Fitting a minibinder to aspartate 1-decarboxylase

The surface this binder covers on aspartate 1-decarboxylase is a stretch of beta strands and an adjoining loop, where hydrophobic side chains lie among polar and positively charged ones. The binder is a helical protein of 90 residues. All structures and effects on binding described here are computed, not measured.

Target sequence: MLRTMMHAKLHRGRVTETRLDYVGSITIDRQLLEEAGILENERVQVLNLMTGERMETYTIAGEPGSGVIGINGAAARRFQVGDQVIIIAYGLFDEEEARRLRPRVLILDDENRVVRRVETGAPAVAPMGTDETGRPAPARPVDRAGSIAET

Starting binder: GEEARERYEEVRELFEEGVDDLLVIAIQNGRSELVREQRRSSEEALELADEQPERFEEIFEAGIEIIRKKMPDIPEARELIRQLEEVLRQ

Predicted starting complex, target first:
Amino acid sequence: MLRTMMHAKLHRGRVTETRLDYVGSITIDRQLLEEAGILENERVQVLNLMTGERMETYTIAGEPGSGVIGINGAAARRFQVGDQVIIIAYGLFDEEEARRLRPRVLILDDENRVVRRVETGAPAVAPMGTDETGRPAPARPVDRAGSIAET
Amino acid sequence: GEEARERYEEVRELFEEGVDDLLVIAIQNGRSELVREQRRSSEEALELADEQPERFEEIFEAGIEIIRKKMPDIPEARELIRQLEEVLRQ
């Protein structure tokens, strides 16, 4: 059975530009894409923490190191420069792949620089103790689970 | 003291990141008004805790009650609340 799994997340990115007269897409600093393991043209979900809006679109690589996060196309009407977003990449994995998966979560600052990396399947909120995989969520409070980049 | 500061930093980070994960769930479920309301209340709690860190236990306990009231139907919220209460009891 194939399972849809989050494999990468950019946490609290800040929208740096919007381009209404462009093809529907999201421009993301190439360095961020590479650090998260997200490919060009990969489908991502973009969640606007300010408004509660969401969209799915594909990535375009922006200038490396620029911190760019640009919302392109008609979706630009639902975002403003400065909005905080969470960007999630999902993939299809068989059960063995899903069990081995170590999602890459990058915590961003207000300039879209990576301030912390989390390499676990555990969310900041630990699961209710039903874990058929080897996530280390219970070793420490959820913060320790969020900081298991030591793996 | 040092021990209280560590607990403050721990609970603050857990609250902030845990609420963000709840907001993701709310957005994915199409609950935009809930997202805006919970984001606002959580930002207020974090700001107040930063201004008055010696009262962090009281402030985050109030924040927990708001999460409980606004998100009774979200199991992840109940789990976050349990974890927050555990840190606050230490």

The binder's helix 1 lays Leu23, Val24 and Ile27 over the target's Leu47, Leu49 and Ile86. Helix 2 follows the target's loop around Met50, and helix 4 reaches another loop at Val125. This design is our first baseline, the best so far against which mutations are judged.

Would Gln28Glu with Glu79Ala be worth keeping? Gln28, on helix 1, hydrogen-bonds to the target's Gln45 and Tyr90 and makes a backbone hydrogen bond with Arg54; Glu79, on helix 4, touches target Ala126. No, predicted binding declines sharply. The binder cannot be placed reliably, perhaps because the pocket around Gln28 resists a charge.

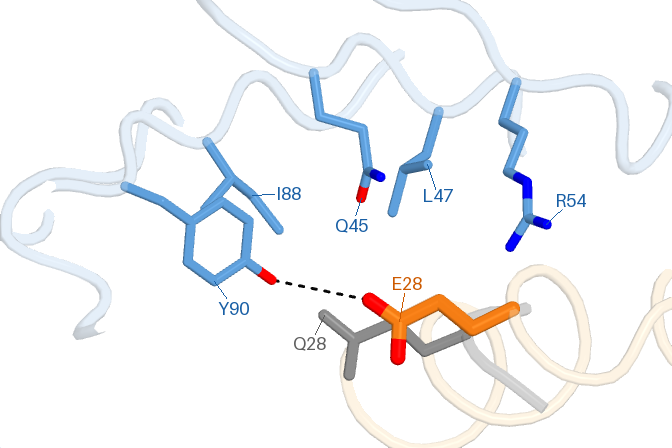
Gln28Glu, old side chain gray and new orange, with target Gln45, Arg54 and Tyr90 in blue. Throughout, dashed lines are the polar contacts of just the one model drawn; the text follows the consensus of the predictions, so the two can differ.

Do Glu16Arg and Glu17Ile, on helix 1, strengthen, weaken or preserve binding? Glu16 has no lasting partner, while Glu17 forms a salt bridge with target Arg116. They strengthen it, by this prediction, and both join the baseline. The binder shifts, and Ile17 rests against target His11, Ile107 and Val142. That packing may outweigh repulsion between Arg16 and the target's Arg12 and Arg116.

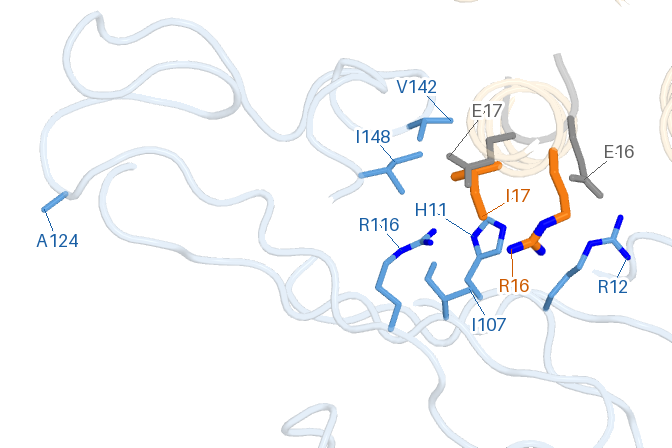
Glu16Arg and Glu17Ile with target His11, Arg12, Ile107 and Arg116.

Is Asp21Phe, which replaces helix 1's salt bridge to target Lys9, harmful or helpful? Harmful, the prediction says. The ring finds target Pro123, but the binder moves and Ile17 leaves target His11. The new contact seems a poor trade for the charge pair.

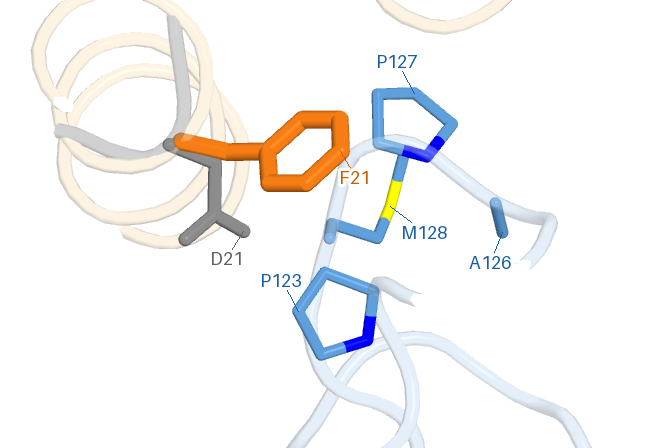
Asp21Phe near target Pro123, with the old binder overlaid on the new pose.

What do Leu23Ala and Gln28Asp do to affinity? Leu23 leans on target Leu49, and Gln28 bonds to target Gln45, Tyr90 and Arg54. Predicted affinity decreases greatly, and no convincing binding position emerges. Alanine probably gives up packing, while aspartate is both shorter than glutamine and charged; either could be responsible.

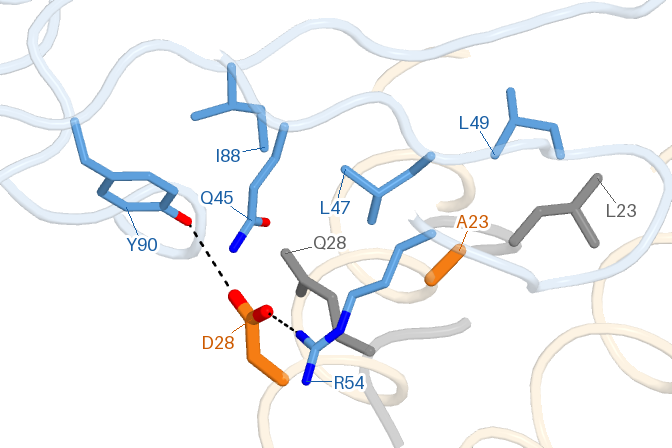
Leu23Ala and Gln28Asp with target Gln45, Leu49 and Tyr90.

Would Leu14Ile with Glu79Tyr make a stronger or weaker binder? Leu14, on helix 1, grazes target Ile148, and Glu79 now has no regular partner. Weaker, as modelled. Tyr79 reaches target Pro141, but Ile14 holds nothing, and binder Arg39 loses its hydrogen bond to the backbone of target Met50, a possible cost of the altered pose.

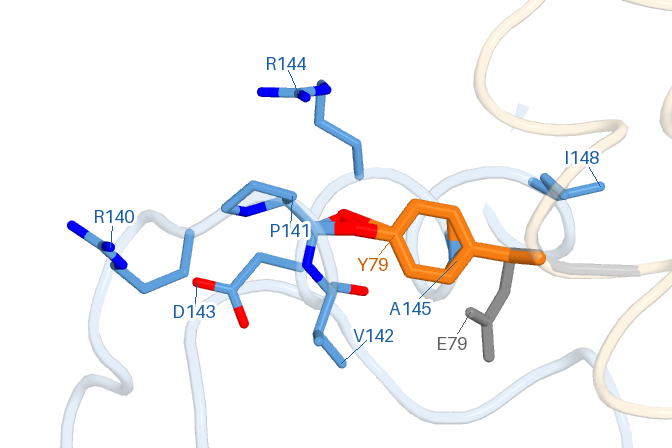
Glu79Tyr near target Pro141, with the old binder overlaid on the new pose.

Is Leu80Tyr worth adopting on helix 4, where the leucine no longer keeps contact with the target? Yes, predicted binding improves, and it enters the baseline. Tyr80 lies against target Ala126 and Pro127. The larger ring's packing seems to compensate for contacts lost with target His11, Arg54 and Thr51 as the binder resettles.

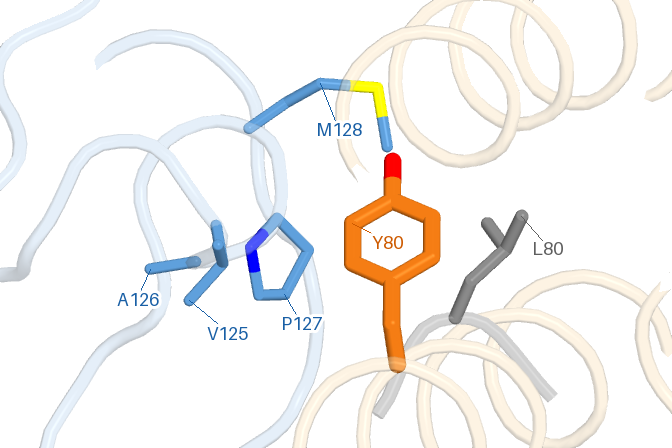
Leu80Tyr near target Ala126 and Pro127, with the old binder overlaid on the new pose.

Do Asp20Asn and Gln83Leu strengthen, weaken or preserve binding? Asp20, on helix 1, hydrogen-bonds to target His11, pairs with Arg12 and touches Leu49. Gln83, on helix 4, bonds to the backbone of target Gly134 and touches Pro136. They weaken it, by this prediction. Asn20 keeps only the packing, and Leu83 moves to target Pro123 and Val125. Losing polar bonds at both sites may be the cause, although others form elsewhere.

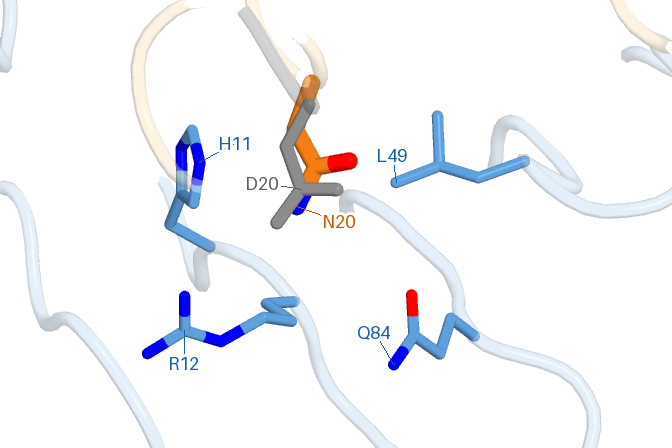
Asp20Asn with target His11, Arg12 and Leu49.

Is Gln28Glu alone harmful or helpful, given the glutamine's bonds to target Gln45 and Tyr90? Very harmful, as computed. Glu28 keeps only the Tyr90 bond. The two side chains are nearly the same shape, so the likely problem is chemical: glutamate brings a charge and lacks the amide's hydrogen-bond donor.

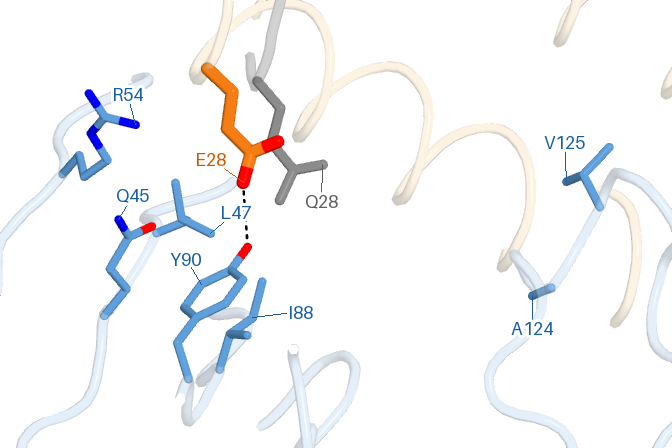
Gln28Glu with target Gln45, Arg54 and Tyr90.

How do Leu14Ile and Arg16Lys affect affinity? Leu14 brushes target Arg116, and Arg16 sits near the similarly charged target Arg12. There is no discernible effect on predicted affinity, so the baseline stays. Ile14 skims target Ala124 and Lys16 skims Arg12, as might be expected of conservative swaps at the interface's edge.

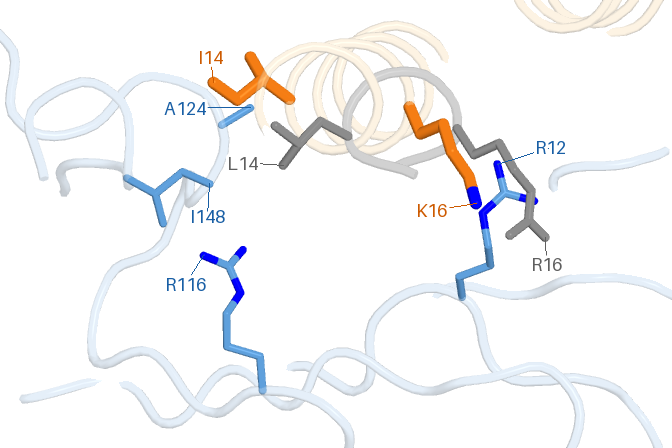
Leu14Ile and Arg16Lys with target Arg12, Arg116 and Ala124.

Would Asp20Tyr, replacing the aspartate that bonds to target His11 and Arg12, give a stronger or weaker binder? Neither; predicted binding is comparable, and the mutation is not kept. Tyr20 covers target His11, Arg12 and Leu49, while binder Ile17 regains His11 and binder Glu10 pairs with target Arg116. These gains plausibly offset the lost bonds.

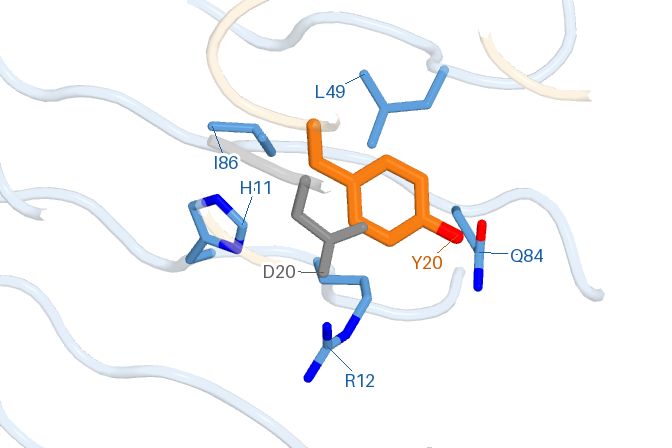
Asp20Tyr with target His11, Arg12 and Leu49.

Would Arg40Glu and Leu48Arg be worth keeping, at two helix 2 positions without stable target contacts? Yes, predicted binding improves, and both join the baseline. Neither new residue engages the target, so direct contacts do not explain it. The effect may be indirect: as the binder shifts, Ile17 recovers target His11 and Arg39 bonds to the backbone of target Met50.

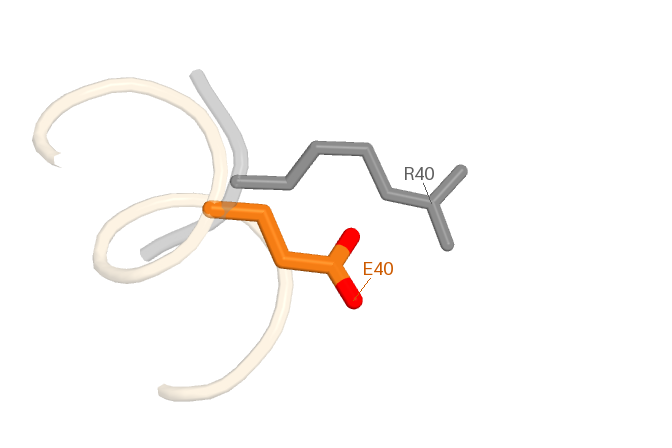
Arg40Glu, with no target residue close enough to draw.

Is Gln83Ile harmful or helpful, now that the glutamine rests on target Met128? Markedly harmful, in the prediction. Ile83 only just reaches target Pro127, suggesting that a shorter, branched, nonpolar side chain fits this loop poorly.

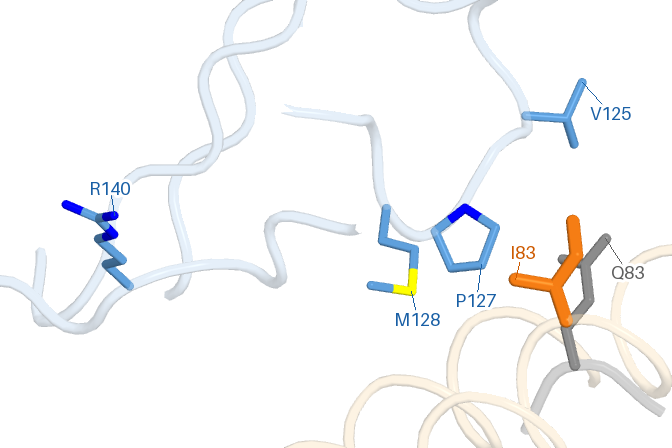
Gln83Ile with target Pro127 and Met128.

What happens to affinity with Leu84Ala, which trims a helix 4 residue in faint contact with target Val125? Predicted affinity decreases. Ala84 has no consistent partner. So small a lost contact hardly explains the result; the leucine may also help position its helix.

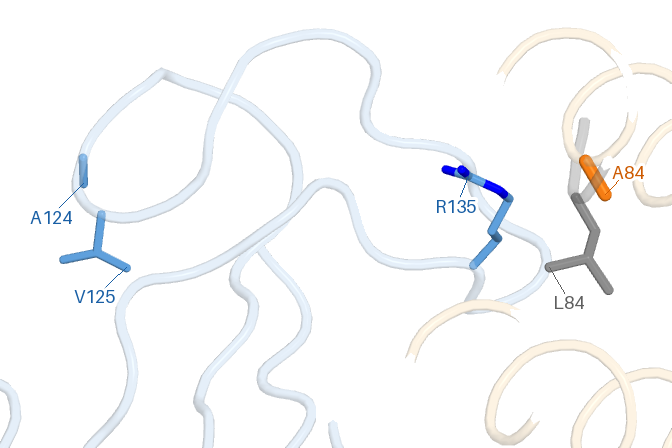
Leu84Ala with target Ala124 and Val125.

Would Leu14Lys with Asp20Met bind more strongly or more weakly? Leu14 grazes target Ala124, and Asp20 bonds to target His11 and Arg12. Much more weakly, as modelled. Lys14 still grazes Ala124, Met20 packs without the polar bonds, and Ile17 loses target His11. Tyrosine was tolerated without those bonds, so methionine may compensate less well, or the lysine may contribute.

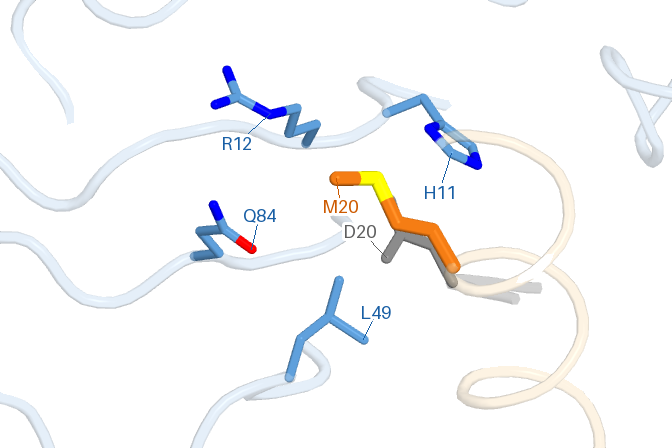
Asp20Met with target His11, Arg12 and Leu49.

Are Asp20Leu and Arg39Phe worth adopting? Asp20 holds target His11 and Arg12, while Arg39, on helix 2, bonds to the backbone of target Leu49 and Met50. No, predicted binding declines steeply. Leu20 still touches His11 and Arg12, and Phe39 meets target Met50 and Gln84. Neither side chain can hydrogen-bond, and the combined loss is probably too much.

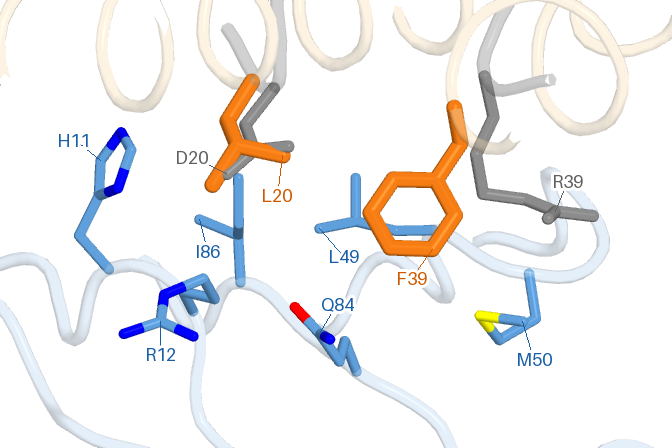
Asp20Leu and Arg39Phe with target His11, Arg12, Met50 and Gln84.

Do Arg16Gln and Gln28Leu strengthen, weaken or preserve binding? Arg16 lies against target Arg12, and Gln28 links target Gln45 and Tyr90. They weaken it, by this prediction. Gln16 stays on Arg12 without the repulsion, while Leu28 settles on target Leu47 and Arg54. The missing hydrogen bonds at position 28 are the likelier cause.

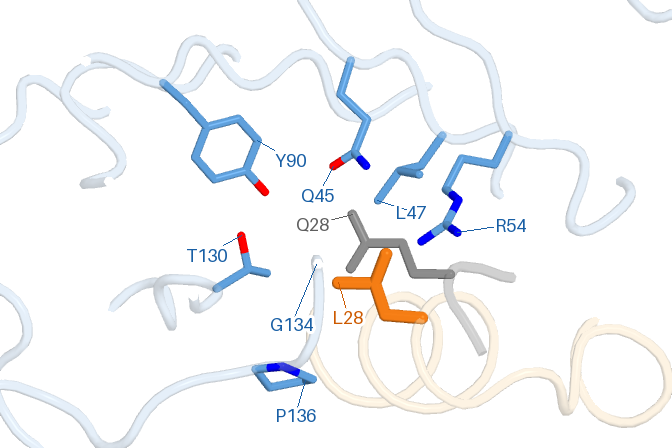
Gln28Leu with target Gln45, Leu47, Arg54 and Tyr90.

Is Ile27Gln with Asn29Tyr harmful or helpful? On helix 1, Ile27 nestles against target Leu47, Gly52 and Arg54, while Asn29 has no regular partner. Severely harmful, the prediction says, leaving no dependable pose to inspect. A polar amide in place of Ile27's hydrophobic packing is a plausible cause, though Tyr29 could contribute.

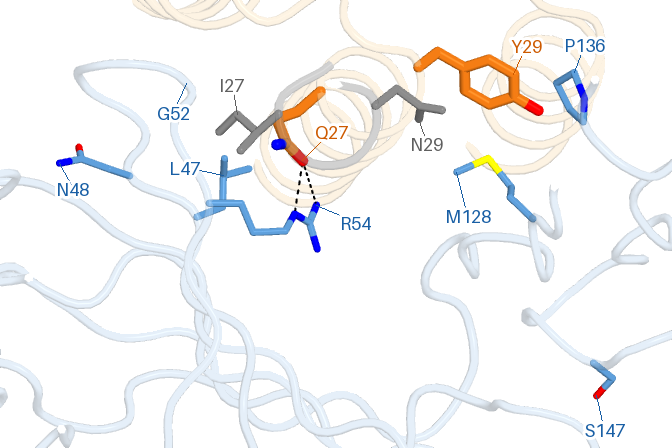
Ile27Gln and Asn29Tyr with target Leu47, Gly52 and Arg54.

How does Glu51Ala, at a helix 2 position away from the target, affect affinity? Predicted affinity barely changes, and the baseline stays. Ala51 also sits clear of the target, so this charge appears dispensable.

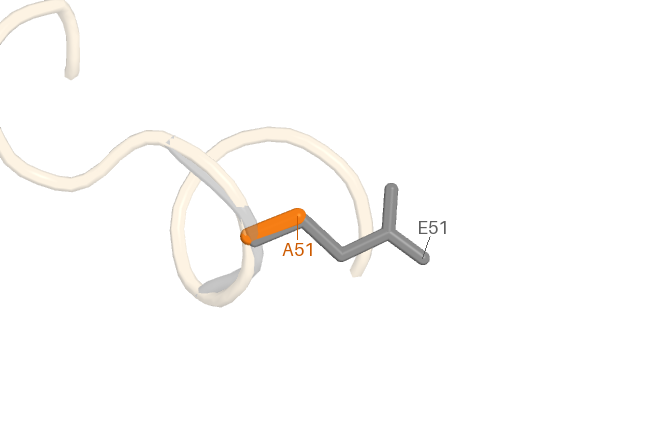
Glu51Ala, with the old binder overlaid on the new pose and no target residue close enough to draw.

The best design carries Glu16Arg, Glu17Ile, Arg40Glu, Leu48Arg and Leu80Tyr. Its interface is confidently modelled, and its predicted binding is far better than the starting binder's.

Final binder: GEEARERYEEVRELFRIGVDDLLVIAIQNGRSELVREQRESSEEALERADEQPERFEEIFEAGIEIIRKKMPDIPEAREYIRQLEEVLRQ

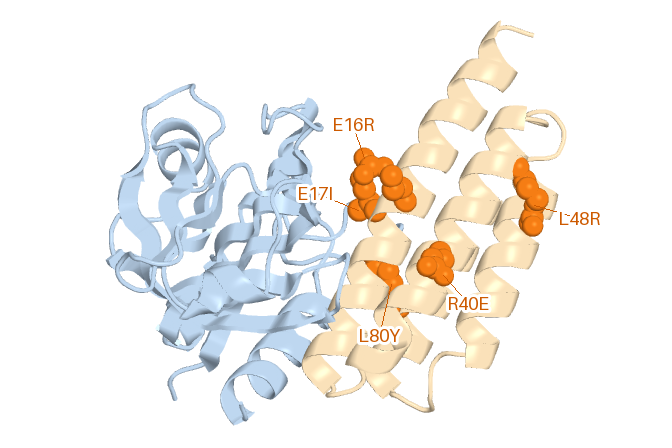
The final complex, target pale blue and binder pale orange, with mutated side chains as orange spheres.

The predictions favor a helix 1 with hydrophobic side chains at 23, 24 and 27 over target Leu47, Leu49 and Ile86, and isoleucine at 17 against target His11 and Ile107. Beside these, they favor glutamine at 28 for target Gln45 and Tyr90, aspartate at 21 for target Lys9, and aspartate or tyrosine at 20 for target His11 and Arg12.

Elsewhere on the binder, they favor Arg39 bonding to the backbone of target Leu49 and Met50, with Tyr80, Gln83 and Leu84 facing the target loop around Val125 and Met128. Glu40 and Arg48 are favored as a pair despite lying outside the interface. Above all, the predictions argue against an acid at 28, and also against isoleucine at 83 and wholesale trades of polar bonds for hydrophobic contact.